Student: The target is a peptidase from a Thermoplasmatales archaeon, possibly just one domain of it.

Target sequence: MVNKPYMKIFYSGEKIYADLSLSAIREEYGNFIDCKVEGKIDLNHDEYNPERKQYNASKLLSNMCKICGDSLFLLVIHEDIYCDTMNFVFGCAIPKRGAVLSTYRLDSAELIIKEVVHEVGHVMGLNHCNNECVMKFSNSIYEAMVKPSKLCPICRRTLLKVYGYV

Starting binder sequence: MTTKEKAKELLSLLEKADKKVNKAKGSKKEKDVISLESVEKTMEEYLKNYSREEQAEIPKAVIDELVENGKGKSKIAIMVEAYKRLGLIE

Tutor: All structures and binding effects here are model predictions, so experiments might show something different.

Student: The first step is A77→I/E90→N, in the binder's helix 4 and at its C-terminus. What happens?

Tutor: Computed binding goes down sharply. A77 only grazes target L20, A109 and I113, and E90 lightly touches target Y17 and H78. The mutant has no reliable placement on the target. Isoleucine may be too bulky for the space at 77, but the mutations come together, so neither can be singled out.

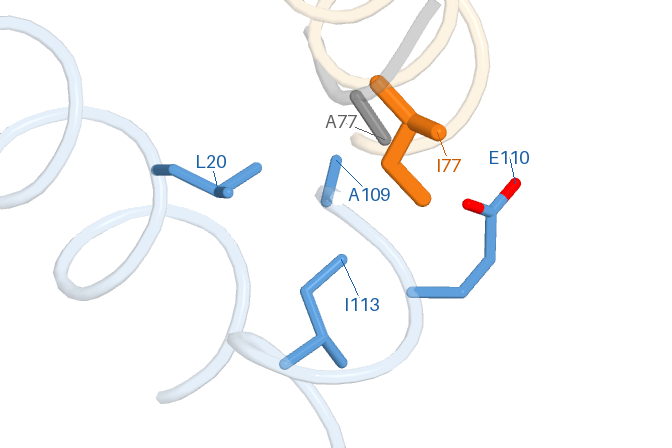
A77→I beside target L20, A109, E110 and I113, with the old side chain gray, the new one orange and target residues blue. These views use one predicted model apiece and draw its polar contacts as dashes; the description keeps to bonds found in a majority of the models.

Student: What about I76→G, also in helix 4?

Tutor: It is predicted to destabilize the complex greatly. I76 packs against target L20, and with glycine the binding geometry becomes uncertain. Glycine removes that hydrophobic contact and tends to loosen helices, and either effect could matter.

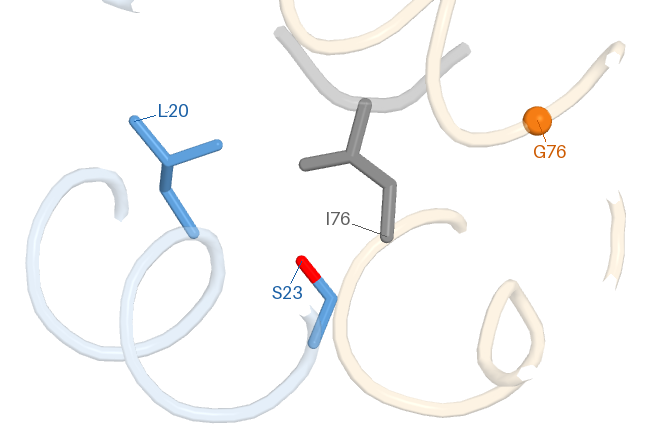
I76→G, laid onto the earlier pose, with target L20 and S23.

Student: And A77→I/E90→Y?

Tutor: Computed binding falls steeply, with no dependable pose. Quite different residues at binder position 90 give the same result alongside I77. That points toward the isoleucine crowding target L20, A109 and I113, though it is never tested alone.

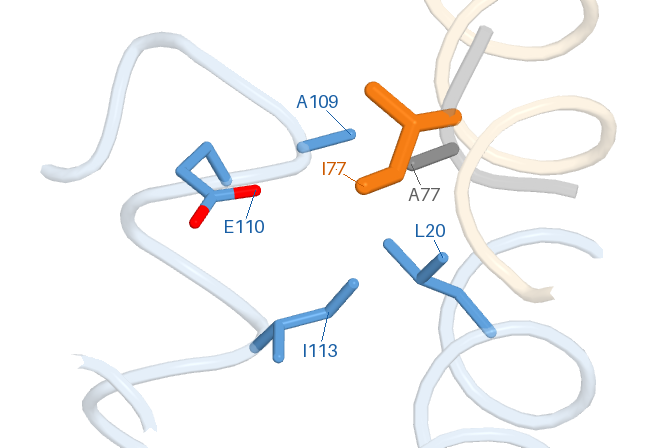
A77→I with target L20, A109, E110 and I113.

Student: How does V80→T fare, a turn further along helix 4?

Tutor: It is predicted to be strongly destabilizing. V80 rests against target I16, Y17 and A109, and the mutant finds no convincing position. Threonine has nearly valine's shape but trades a methyl for a hydroxyl, which is probably costly to bury on this nonpolar patch.

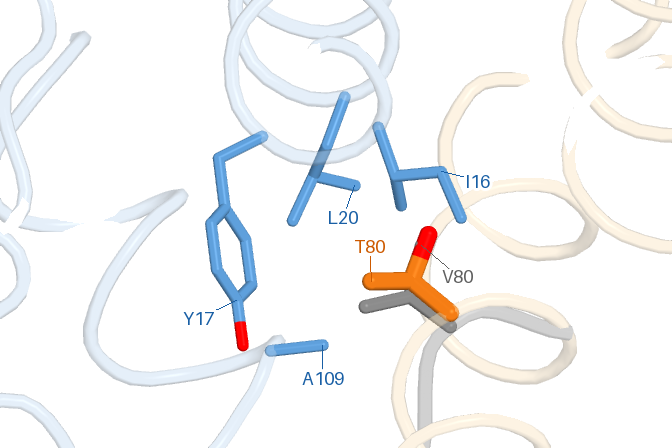
V80→T, overlaid on the earlier pose, with target I16, Y17, L20 and A109.

Student: What does P59→A do in helix 3?

Tutor: Computed binding goes up greatly, and this becomes the running best. Neither residue makes lasting contact with the target. Elsewhere, binder I76 picks up target D19, and binder K84 hydrogen bonds to the backbone of target D107. Binder K60 loses target E14 and I16, and V80 loses its packing on target Y17.

Those exchanges don't readily explain the gain. Proline lacks the backbone NH used in helical hydrogen bonding, so alanine may let helix 3 take a more suitable shape.

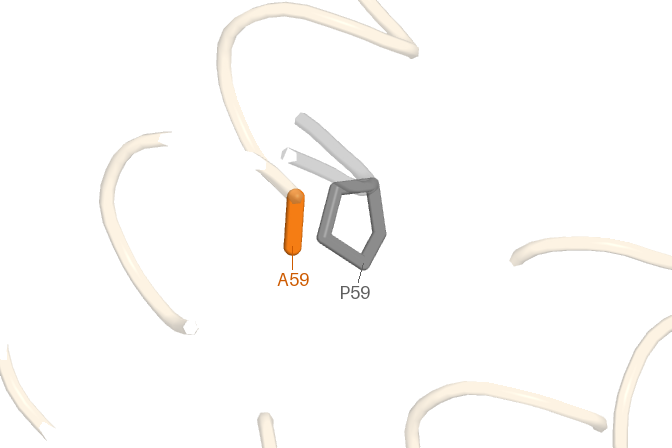
P59→A, with no target residue near enough to draw.

Student: Next comes K60→E/K73→L, in helices 3 and 4.

Tutor: The pair is predicted to stabilize the complex and is carried forward. K60 has no persistent contact by now, whereas E60 packs against target K15, a suitable neighbor for an acid. L73 keeps the lysine's packing on target S23, A24, E27 and I113. It gives up a salt bridge and backbone hydrogen bond to E27, but also removes a positive charge near target K150.

Binder K84 switches from target D107 to a hydrogen bond with Y17, and binder I76 leaves target D19. Better charge matching and a more hydrophobic residue at 73 are both plausible contributors.

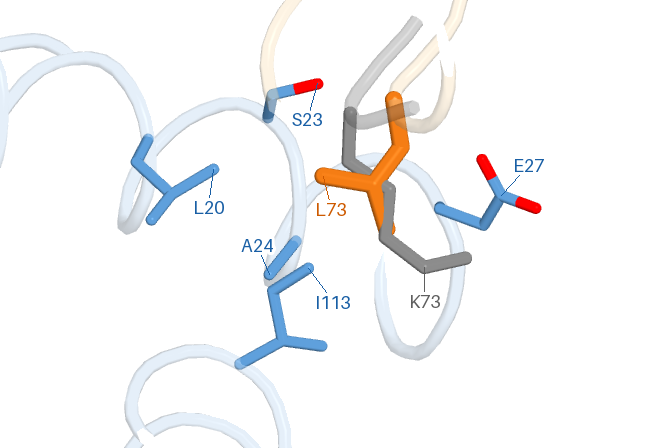
K73→L with target L20, S23, A24, E27 and I113.

Student: What about K71→R/L73→P, where a binder loop leads into helix 4?

Tutor: Computed binding goes down. K71 only brushes target S23, while R71 makes a backbone hydrogen bond to it. P73 touches the same target residues as leucine, and binder K84 swaps target Y17 for D107. The contacts give no clear cause, though proline may constrain the backbone or fill the site less well.

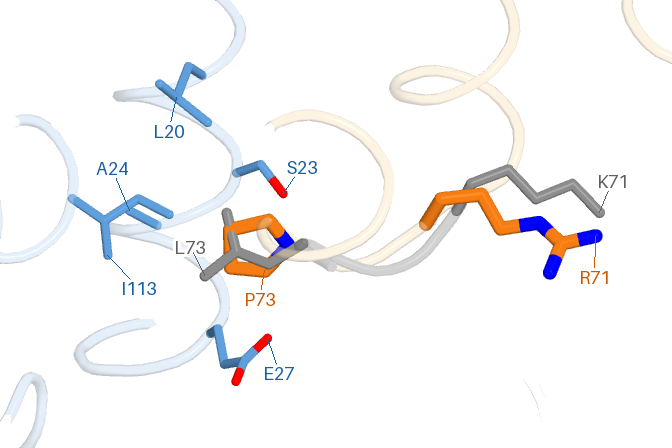
L73→P and K71→R with target L20, S23, A24, E27 and I113.

Student: And E90→Q by itself?

Tutor: Computed binding is essentially unchanged, so the running best keeps E90. Both residues hydrogen bond to target Y17 through their backbone, although glutamine loses the packing on target H78. The side chain's charge seems dispensable here.

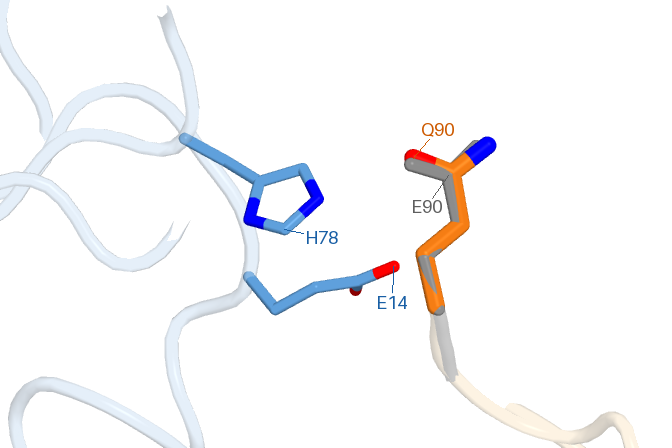
E90→Q with target E14 and H78.

Student: What comes of D64→E/I76→V/I89→A, in helix 3, helix 4 and the tail?

Tutor: Together they are predicted to destabilize the complex severely. Before, D64 forms a salt bridge with target K15, I76 packs on target L20, and I89 covers target E14, I16 and Y17. Afterward the binder shifts and none of the new residues holds a contact. Binder E60 also loses target K15, and K84 and E90 lose their hydrogen bonds to target Y17. Shrinking two hydrophobic side chains may leave too little to hold the pose, but the blame can't be divided.

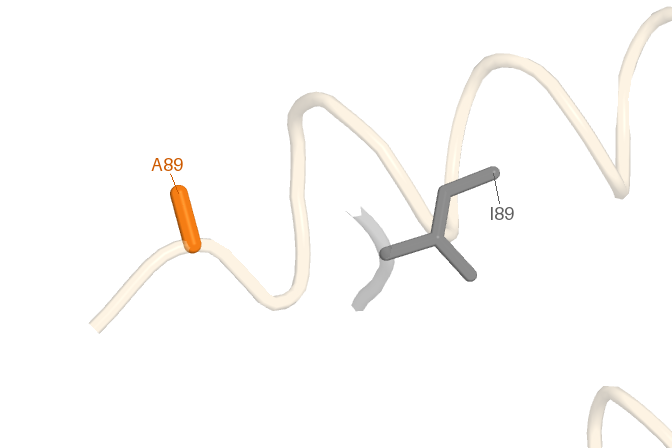
I89→A, with the old binder laid onto the new pose and no target residue close enough to draw.

Student: How about Y83→F, late in helix 4?

Tutor: Computed binding drops a long way. Y83 packs on target I16, and with phenylalanine the placement is unreliable. Only the hydroxyl is removed, and it has no evident hydrogen bond to the target, so the contacts don't explain this. It might help organize the binder itself.

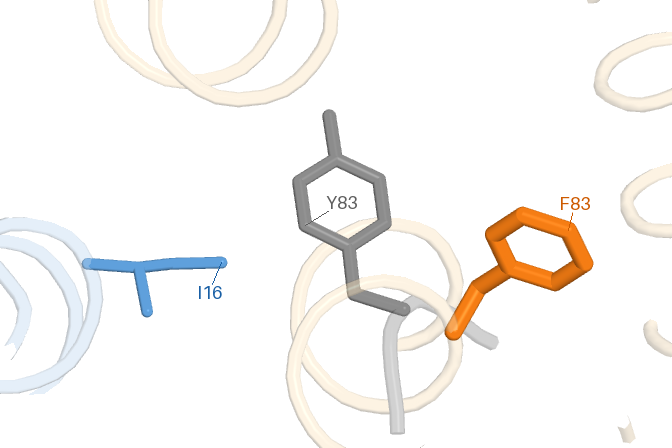
Y83→F, superimposed on the earlier pose, with target I16.

Student: What does I89→A do alone?

Tutor: It is predicted to destabilize the complex heavily, leaving no well-defined pose. Alanine probably cannot reach across target E14, I16 and Y17 as isoleucine does. Although it sits in the binder's tail, I89 appears to be an anchor, and losing it is enough for a large drop.

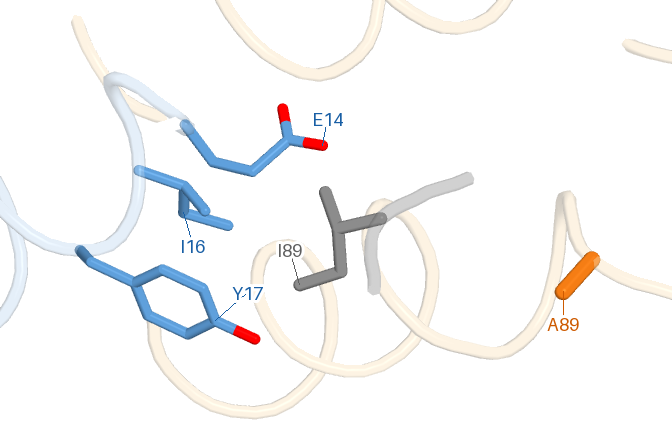
I89→A, placed on the earlier pose, with target E14, I16 and Y17.

Student: And R52→K/I89→A/E90→Q, which includes a mutation in helix 3?

Tutor: Computed binding goes far down, and the binder's position is again uncertain. R52 has no regular contact with the target, and E90→Q is neutral alone. Losing I89's packing is the likeliest cause, and the other mutations don't compensate.

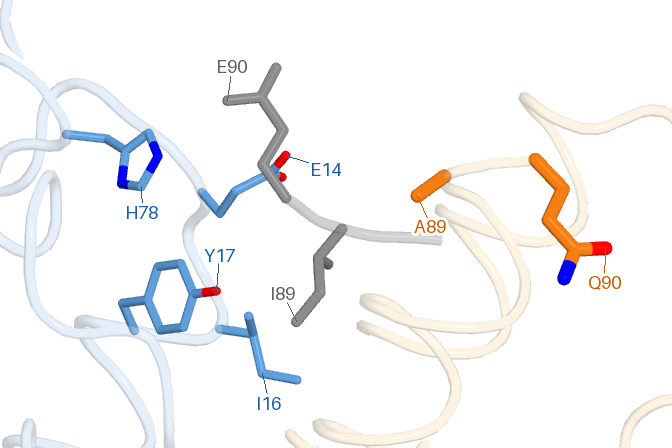
I89→A and E90→Q, laid over the earlier pose, with target E14, I16, Y17 and H78.

Student: Back in helix 4, what about Y83→W?

Tutor: The predicted destabilization is large. Tryptophan still packs on target I16, but binder I63 loses I16 and binder V67 loses target D19. The larger ring may nudge helix 3 away. Since phenylalanine also does poorly, the position seems to need tyrosine's particular size and hydroxyl.

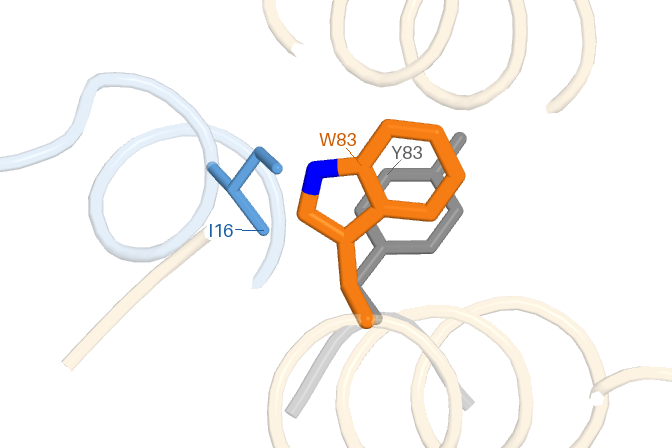
Y83→W with target I16.

Student: What happens with D64→N/L73→Q/E81→L, across helices 3 and 4?

Tutor: Computed binding declines steeply, with no trustworthy pose. N64 cannot form D64's salt bridge with target K15, and Q73 brings a polar amide toward target A24 and I113. E81 packs on target S108 and A109 and hydrogen bonds to the A109 backbone, a bond leucine's side chain cannot make. Any of these could contribute.

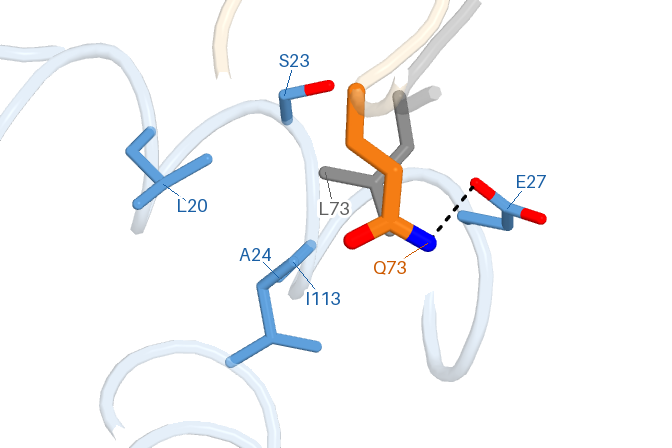
L73→Q with target L20, S23, A24, E27 and I113.

Student: And V80→I in helix 4?

Tutor: It is predicted to destabilize the complex. Isoleucine touches target I16, L20 and A109, just as valine does in the running best. However, binder E81 loses its packing on A109, binder I89 loses target Y17, and K84 trades Y17 for the backbone of target D107. The extra carbon may displace these neighbors. Taken with threonine, this suggests a site sensitive to both size and polarity.

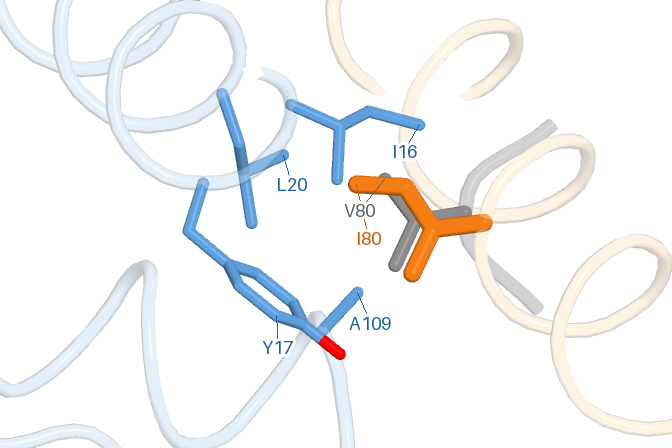
V80→I with target I16, Y17, L20 and A109.

Student: What about E60→R/A77→D/E81→M, in helices 3 and 4?

Tutor: Computed binding goes down by a wide margin, and no clear pose emerges. R60 would bring a positive charge toward target K15, where E60 packs. D77 would put an acid against nonpolar target L20, A109 and I113, and M81 would forfeit the glutamate's hydrogen bond to A109. All are plausible penalties, and this step can't separate them.

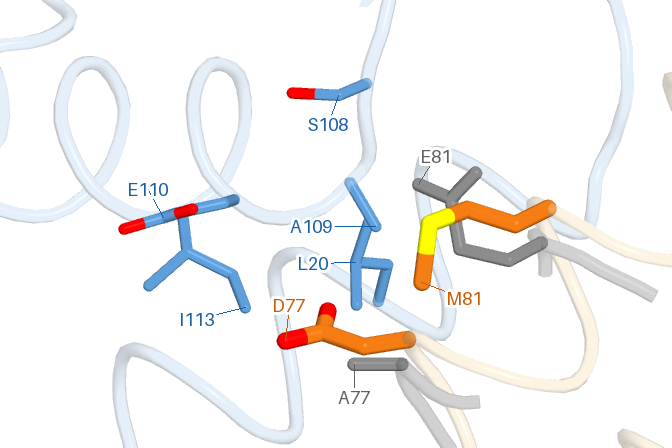
E81→M and A77→D with target L20, S108, A109, E110 and I113.

Student: How does A56→K/D64→E/E90→Q fare, in helix 3 and the tail?

Tutor: This combination is predicted to stabilize the complex and becomes the running best. A56 makes no sustained contact, while K56 forms a salt bridge with target E14. E64 keeps the salt bridge to target K15 and remains near the like-charged target D19. Q90 keeps the contacts with target Y17 and H78. Binder E60 moves from target K15 to I16, close to E14's negative charge, and binder V67 loses target D19.

The new salt bridge is an attractive explanation, particularly as E90→Q is neutral alone, but no step isolates it.

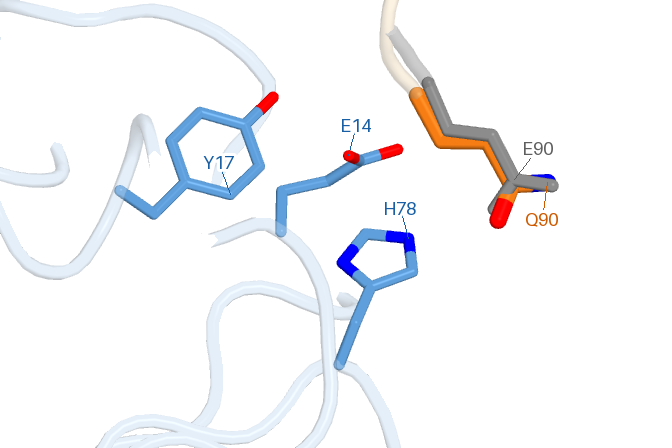
E90→Q with target E14, Y17 and H78.

Student: And A24→L/I89→A, in the binder's helix 1 and tail?

Tutor: Computed binding falls sharply, leaving the pose unresolved. Binder A24 has no stable contact with the target, whereas I89 still packs on target E14, I16 and Y17. The result matches every other variant carrying alanine at 89.

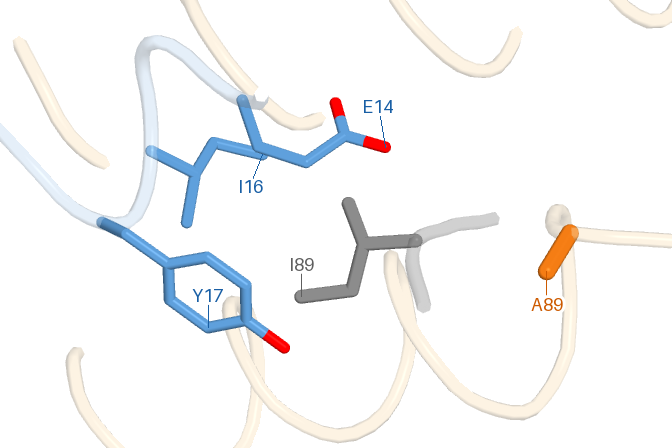
I89→A, set onto the earlier pose, with target E14, I16 and Y17.

Student: Which design is best overall?

Tutor: The one carrying A56→K/P59→A/K60→E/D64→E/K73→L/E90→Q. Its computed binding is far above the starting design's, and its interface is predicted with confidence.

Final sequence: MTTKEKAKELLSLLEKADKKVNKAKGSKKEKDVISLESVEKTMEEYLKNYSREEQKEIAEAVIEELVENGKGLSKIAIMVEAYKRLGLIQ

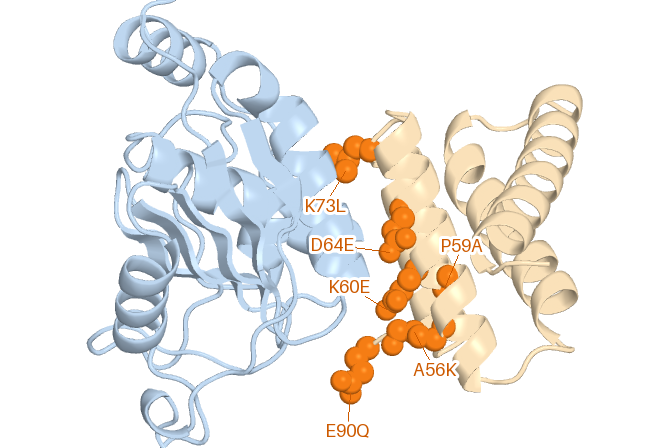
The whole final complex, with the target pale blue, the binder pale orange and side chains that differ from the start as orange spheres.

Student: So what does this target want from a binder?

Tutor: The predictions favor closely fitted nonpolar packing around target I16, Y17, L20, A109 and I113. On the binder, that means isoleucine at 76 and 89, valine at 80 and tyrosine at 83, with I63 also covering target I16. The best design has leucine at 73, and keeping alanine at 77 looks prudent.

Around that patch, they favor polar partners: binder K56 for target E14, an acid at 64 for target K15, E81 for the backbone of target A109, and K84 for target Y17. Position 90 accepts glutamate or glutamine, and alanine beats proline at 59 without touching the target.

They disfavor shrinking 76 or 89, making 80 polar or larger, and giving 83 either of the other aromatic rings tested. Bulk or charge at 77 and loss of E81 also look risky, though that evidence comes only from combined mutations.